Student: The target is an archaeal PadR family transcriptional regulator: MSNSDRIGRVQEGLTPSDRISSYRGHLKMALLRCLMERDMHGLEMINRMEEITSGDWRPSPGSVYPQLQEFERKGLIRRVGTSGRPVNFTLTGKGKRTFKTLRERMNNYMVFIRWITGQ

The starting minibinder is: MSERARRRLRARFERIVADHDRQFMRVIDLPLGDPEEWEELHYSFNLAFQFVRLAFEDPDATEEDLEEELAALERQRDIFRRIVERKERERRR

Modelled complex:
């Protein structure tokens, strides 16, 4: 079981606060990644991100739900389910393509950086 | 979105990238520890950069969509700058 000190383990450079700031920079892609796994409602996505980071990051509903609304407006996700229950979201075709493009570009970037630095 | 707005937002995008490149040049010879730390510093900015690119590539994107992505990219640039400035202070006496 990790905490913020463990994931943000300082190898002389990044503080725990730096690590948390880095997690916030990943919120958009992390939400899309959750929905690549399965349809989820907002709380499930929050719990999933907390689980994956071993408790070091639990994004707030105040940050997550506005982002989901933006994704919905942009046509990346849509709601499935009824109004009387937690509303699940699902990726649209555009949402799936967006995530796959992001993953490919980020993977290519990381491969190049590792090559430059001798890793 | 109008051509004028698109040109203005592209210019903003280019300025953000140029500011970030200047911060990169400051860190190029700093001892950041291992390469994994370096990857983490660059990953967040590059991800935000890709969201801006996607917004410009999306024919349905509005001026507001681009402004939101550019603001996110500016925040990542500012985080990177703060880390670089701290590293420089730690290196100096």
């Amino acid at each position: 079981m990790s905490n913020s000190d463990r994931i943000g383990r300082v190898q002389e450079g990044l503080t725990p606060s730096d690590r948390i700031s880095s997690y916030r920079g990943h919120l958009k892609m992390a939400l899309l990644r959750c929905l690549m796994e399965r349809d989820m409602h907002g709380l499930e996505m929050i719990n999933r991100m907390e689980e994956i980071t071993s408790g070091d990051w639990r994004p707030s509903p105040g940050s997550v739900y506005p982002q989901l609304q933006e994704f919905e407006r942009k046509g990346l996700i849509r709601r499935v389910g009824t109004s009387g229950r937690p509303v699940n979201f699902t990726l649209t075709g555009k949402g799936k393509r967006t995530f796959k493009t992001l993953r490919e570009r980020m993977n290519n970037y990381m491969v190049f950086i590792r090559w430059i630095t001798g890793q | 979105m109008s051509e004028r707005a698109r040109r203005r937002l592209r210019a903003r995008f280019e300025r953000i990238v140029a500011d970030h490149d200047r911060q990169f040049m400051r860190v190029i010879d700093l001892p950041l520890g291992d390469p994994e730390e370096w990857e983490e510093l660059h990953y967040s900015f590059n991800l935000a950069f890709q969201f801006v690119r996607l917004a410009f590539e999306d024919p349905d994107a509005t001026e507001e969509d681009l402004e939101e992505e550019l603001a996110a990219l500016e925040r990542q640039r500012d985080i990177f700058r703060r880390i670089v400035e701290r590293k420089e202070r730690e290196r100096r006496r």

All structures and binding effects here are model predictions, so experiments might show something different.

What happens with H to A at position 42 of the binder?

Tutor: The design is level with the starting one by the score. H42, in the binder's second helix, rests against target Y109, which alanine hardly reaches. Binder S44 gains a hydrogen bond to target H26, while two packing contacts elsewhere disappear. The ring at 42 seems dispensable. The starting design remains the template, meaning the best so far, on which each mutation is made.

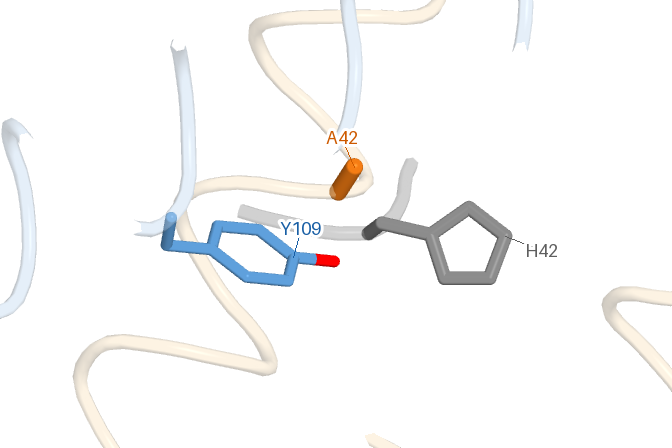
H to A at binder position 42 beside target Y109, with the old side chain gray, the new one orange and target residues blue. Each close-up shows one of several predicted models, with close polar atoms joined by dashes; the text follows the consensus of the predictions, so the two can differ.

Student: What about E to I at position 69?

Tutor: That design is far inferior by the score. In the template, E69 on the third helix forms salt bridges with target K28 and K74. With isoleucine, the complex cannot be placed reliably. A hydrocarbon side chain offers those lysines no opposite charge, which probably explains the loss.

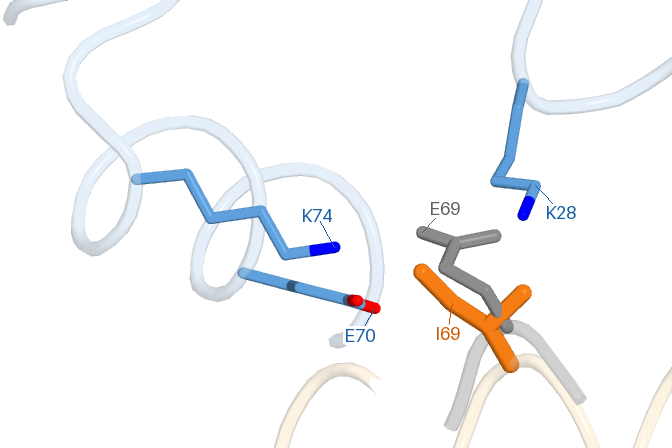
E to I at position 69, overlaid on the template's pose, with target K28, E70 and K74.

Student: And N to H at position 46?

Tutor: By the score it is superior, and H46 goes into the template. Both side chains lie against target M106 and Y109 from the second helix, but a flat ring may fit the methionine and tyrosine more snugly. Salt bridges also appear from binder E68 to target K74 and from binder R82 to target D18, so the benefit need not be purely local.

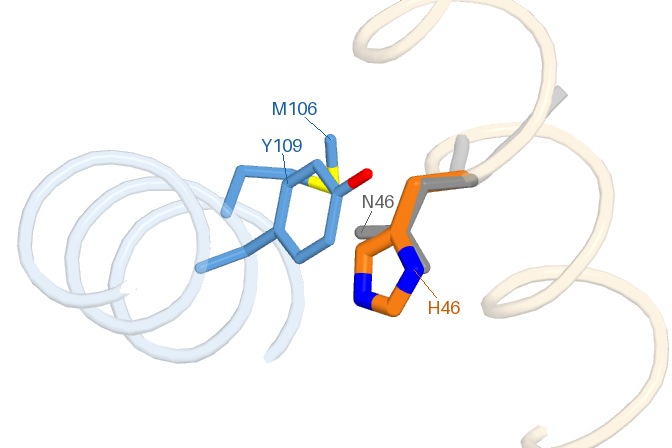
N to H at position 46, with target M106 and Y109.

Student: How does E to R at position 69 fare?

Tutor: It is far inferior by the score, again with no trustworthy predicted arrangement. Glutamate sits near target E70, a like charge, but pairs with target K28 and K74. Arginine would bring a positive charge to both lysines. Together with the isoleucine result, this suggests that the negative charge is what counts.

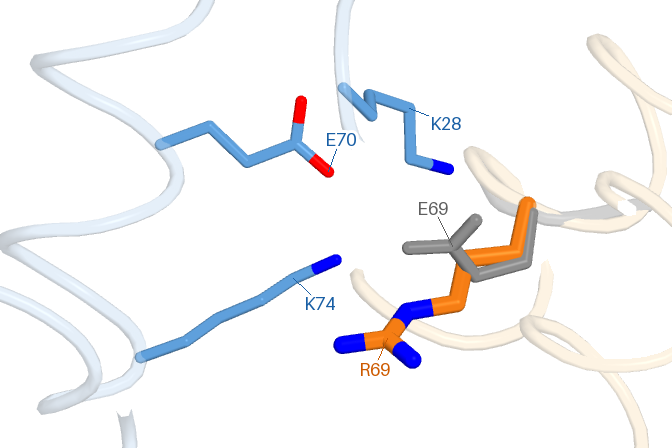
E to R at position 69, overlaid on the template's pose, with target K28, E70 and K74.

Student: What does Q to N at position 50 do?

Tutor: It gives an inferior design by the score. Q50, in the second helix, both touches target R105 and hydrogen bonds to it. Asparagine keeps the touch but loses the bond, presumably because its amide is one carbon closer to the backbone. A new contact between binder R53 and that arginine does not compensate.

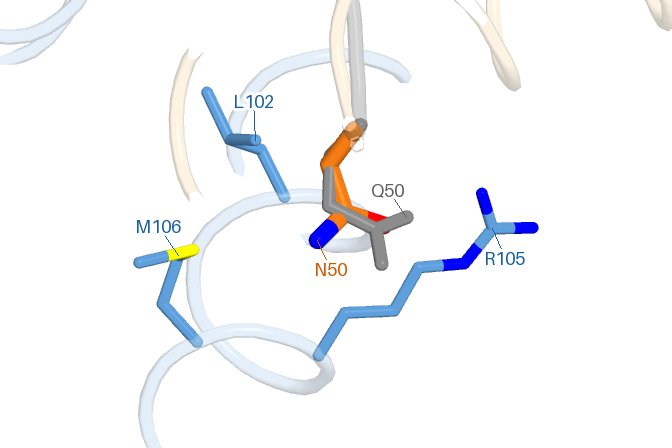
Q to N at position 50, with target L102, R105 and M106.

Student: Next is E to V at position 57.

Tutor: The score puts this design in an inferior place. E57, at the end of the second helix, makes a salt bridge with target R105. Valine is short and uncharged and has no lasting contact with the target, so the missing ion pair is the likely cost.

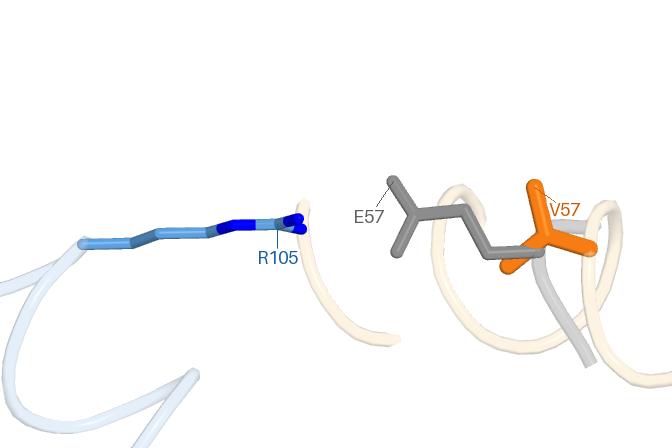
E to V at position 57, with target R105.

Student: What comes of D to E at position 34?

Tutor: The two designs are comparable by the score, and D34 stays. This loop position holds no consistent target contact with either acid, so the extra carbon has little to act on. Binder E37 loses its contact with target L14 at no evident cost.

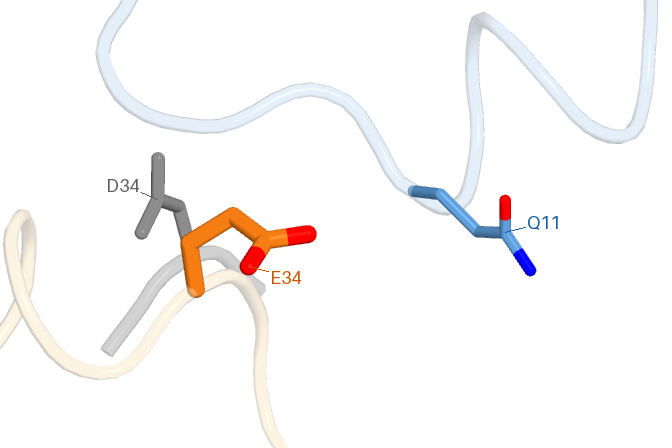
D to E at position 34, with target Q11.

Student: And L to S at position 54?

Tutor: Serine is inferior by the score. L54, in the second helix, makes a hydrophobic contact with target L102, whereas the small polar serine only grazes target T98. Binder F51 and R53 pick up contacts, but the hydrogen bond from binder Q50 to target R105 and the bridge from binder R82 to target D18 go. Removing nonpolar bulk appears to unsettle more than one contact.

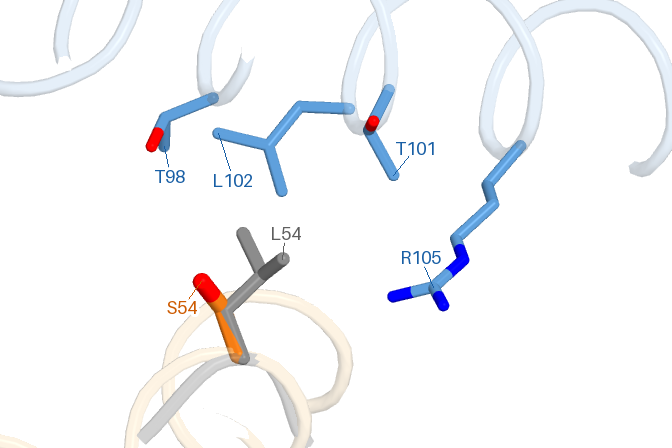
L to S at position 54, with target T98, T101, L102 and R105.

Student: What about F to W at position 51?

Tutor: This design is superior by the score, so the template now carries W51 along with H46. From the second helix, phenylalanine meets target K28 and L102. Tryptophan keeps both and also reaches target L32, F71 and T98. The larger ring system seems to fill a mostly hydrophobic pocket that phenylalanine only partly occupies.

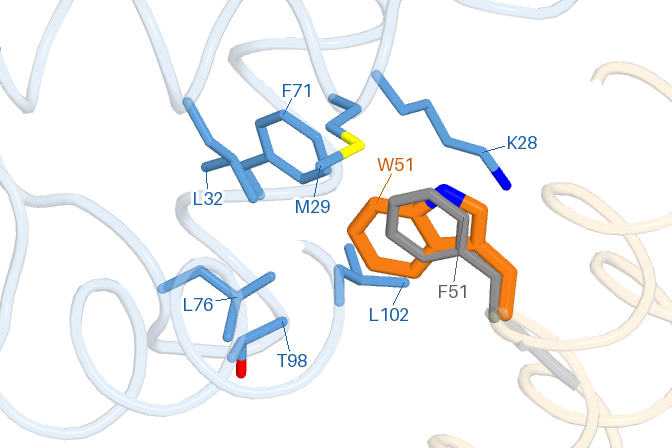
F to W at position 51, with target K28, M29, L32, F71, L76, T98 and L102.

Student: How about E to K at position 68?

Tutor: By the score it is on a par with the template, which keeps E68. On the third helix, that glutamate pairs with target K74 but lies near the like charge of target E70. Lysine pairs with E70 instead and lies near target R73. Each charge gets one attraction and one repulsion, which may be why the reversal matters so little.

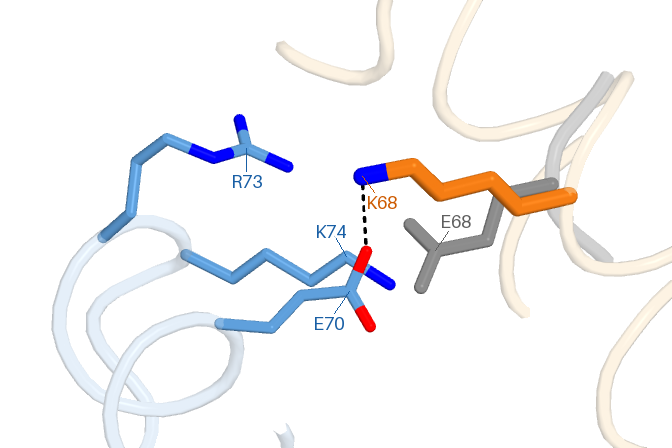
E to K at position 68, with target E70, R73 and K74.

Student: And E to A at the same position?

Tutor: That too is essentially unchanged by the score, and is not kept. Alanine gives up both the bridge to target K74 and the repulsion from target E70, leaving no regular contact. Position 68 apparently contributes little overall, unlike its neighbor at 69. A salt bridge in a structure does not by itself show that a residue is needed.

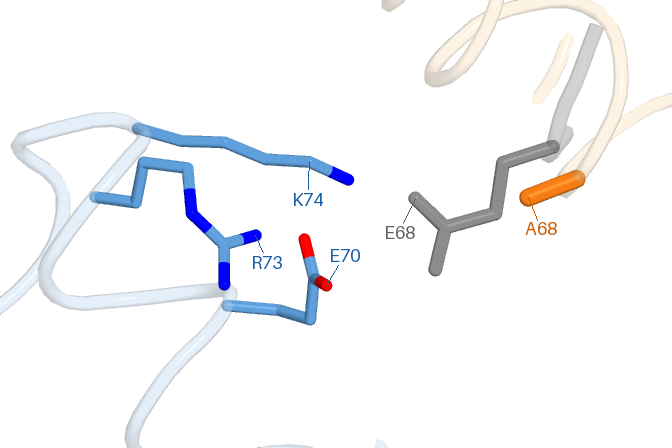
E to A at position 68, with target E70, R73 and K74.

Student: What happens with E to Q at position 90?

Tutor: The design is about equal by the score, so the template stands. E90, late in the third helix, just brushes target V10, and glutamine makes no persistent contact. Binder E39 gains some packing against target R114. The charge at 90 has no target partner, which fits the lack of effect.

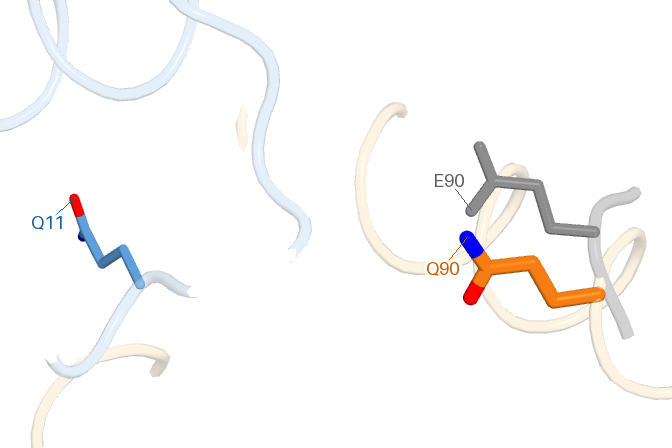
E to Q at position 90, with target Q11.

Student: What does E to R at position 57 give?

Tutor: An inferior design by the score. The salt bridge with target R105 turns into two positive charges side by side, and binder L54 loses a contact with target T101. Valine and arginine both fall short here, which points to a preference for an acid facing R105.

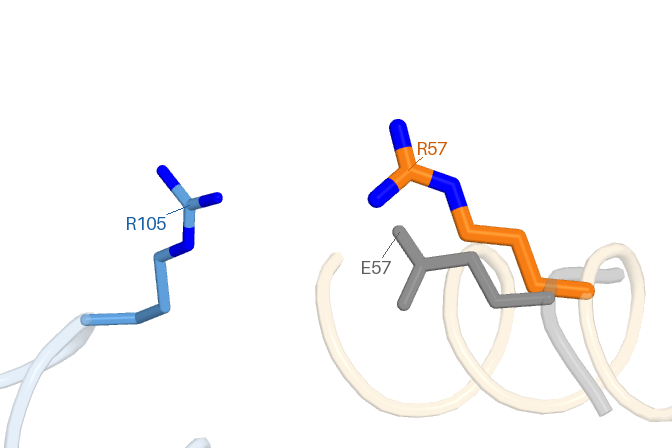
E to R at position 57, with target R105.

Student: And D to Y at position 58?

Tutor: Tyrosine proves inferior by the score. D58, in the loop after the second helix, forms a salt bridge with target K94. Tyrosine lies against that lysine and hydrogen bonds to target T98, while binder D60 takes over the bridge. The contacts alone do not explain the drop. Aspartate may provide a better placed charge or suit the loop's shape.

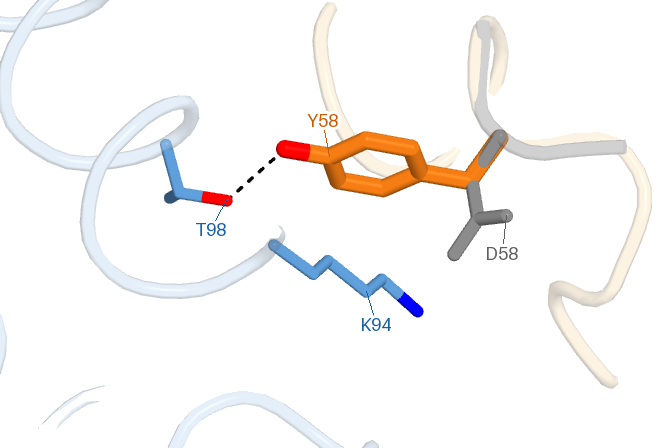
D to Y at position 58, with target K94 and T98.

Student: How does R to E at position 75 turn out?

Tutor: It is superior by the score, and E75 joins H46 and W51 in the template. Neither residue at this third-helix position keeps up any contact with the target, so direct interactions offer no explanation. A more negative binder might suit the target's many basic residues, or the helix might be steadier, but both are guesses.

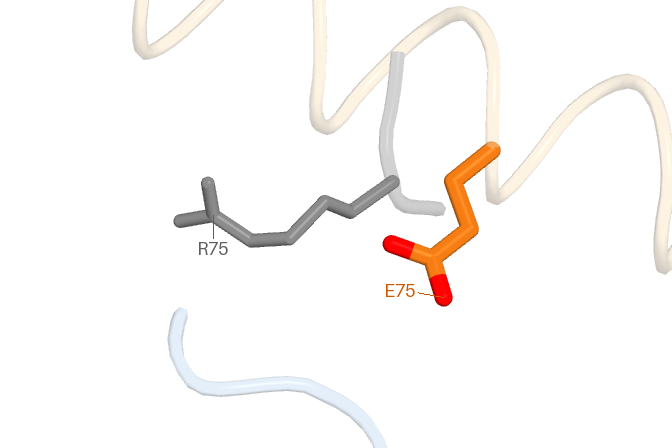
R to E at position 75, with no target residue near enough to be drawn.

Student: What about H to L at position 46?

Tutor: By the score, leucine is inferior. It touches target M106 and Y109, just as histidine and the original asparagine do, so the partners do not distinguish the three. Greater hydrophobicity is evidently not enough. Histidine's flat shape or its mix of aromatic and polar character may be what suits this spot.

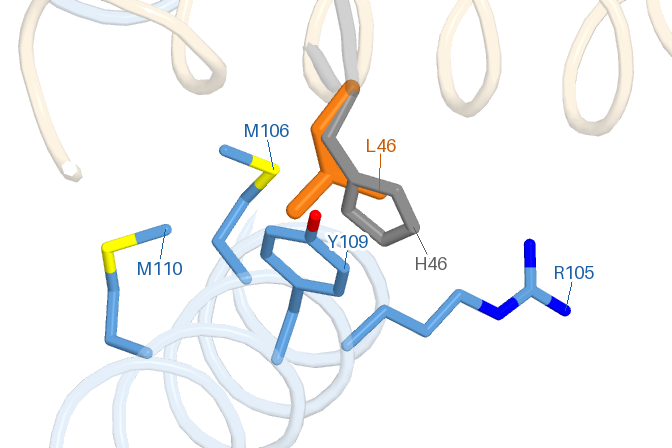
H to L at position 46, with target R105, M106, Y109 and M110.

Student: And R to V at position 53?

Tutor: The result is inferior by the score. R53, in the second helix, sits near the like charge of target R105, and valine removes that repulsion while scarcely touching it. A few contacts form elsewhere, but binder L47 and Q50 both come away from target L102. That loss, or valine's weaker tendency to form helices, could outweigh the relief.

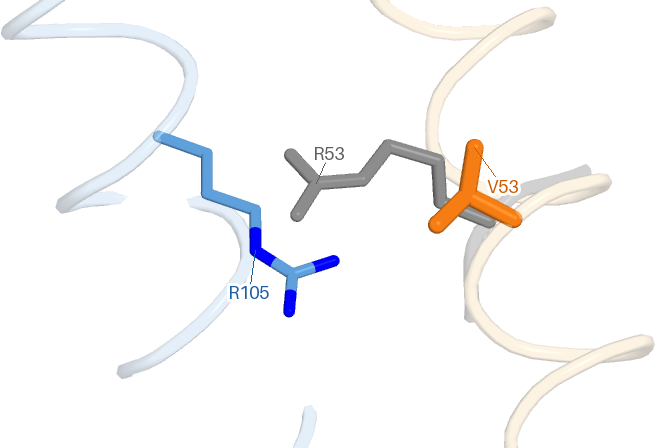
R to V at position 53, with target R105.

Student: What does L to I at position 54 do?

Tutor: The design is comparable by the score, and L54 is retained. Isoleucine preserves the contact with target L102 and adds one with T98. Binder L47 and Q50 lose L102 here too, so that loss is not always costly. Set beside serine, this suggests that 54 needs nonpolar bulk but tolerates different branching.

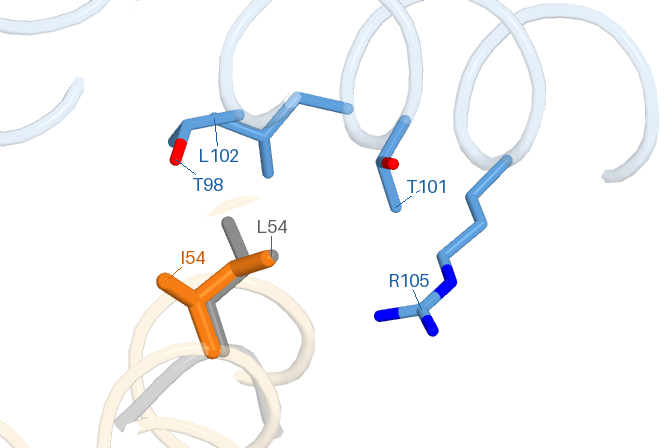
L to I at position 54, with target T98, T101, L102 and R105.

Student: Which design is best overall?

Tutor: The one with N to H at position 46, F to W at position 51 and R to E at position 75. It is far superior to the start by the score, and its interface is predicted with confidence. Its sequence is: MSERARRRLRARFERIVADHDRQFMRVIDLPLGDPEEWEELHYSFHLAFQWVRLAFEDPDATEEDLEEELAALEEQRDIFRRIVERKERERRR

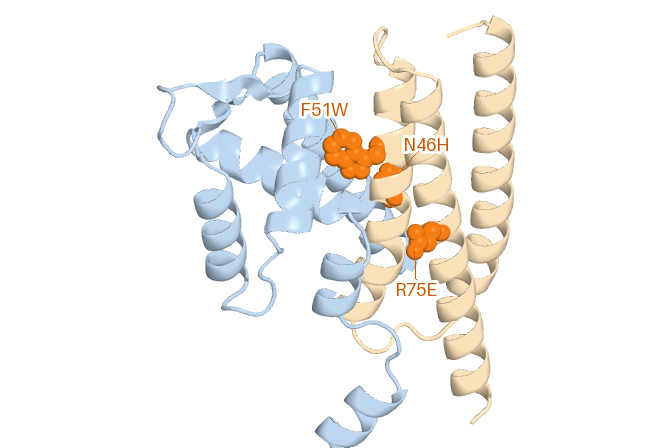
The whole final complex, with the target pale blue, the binder pale orange and side chains that differ from the start as orange spheres.

Student: What does this target want from a binder?

Tutor: The predictions favor a helix that combines hydrophobic packing with well-placed polar groups. At binder position 51 they favor tryptophan, which in the final model contacts target K28, L32, F71 and L102 and hydrogen bonds to the backbone of G25. Position 54 suits leucine or isoleucine against target L102, and 46 suits histidine against target M106 and Y109. Binder W38, Y43 and L47 extend the packing, though no mutation tests them.

Around that core, the predictions favor acids facing the target's basic residues: binder E69 at K28 above all, E57 at R105 and D58 at K94. Position 50 suits glutamine, long enough to hydrogen bond to target R105. Glutamate is also preferred over arginine at 75, for no clear reason, while 34, 42, 68 and 90 tolerate the mutations tried.

For predicted binding, avoid removing or reversing the charge at 57 or 69, shortening 50, or making 54 small and polar. Leucine at 46, valine at 53 and tyrosine at 58 are also disfavored, even though they seem to offer more hydrophobicity, less repulsion or extra contacts.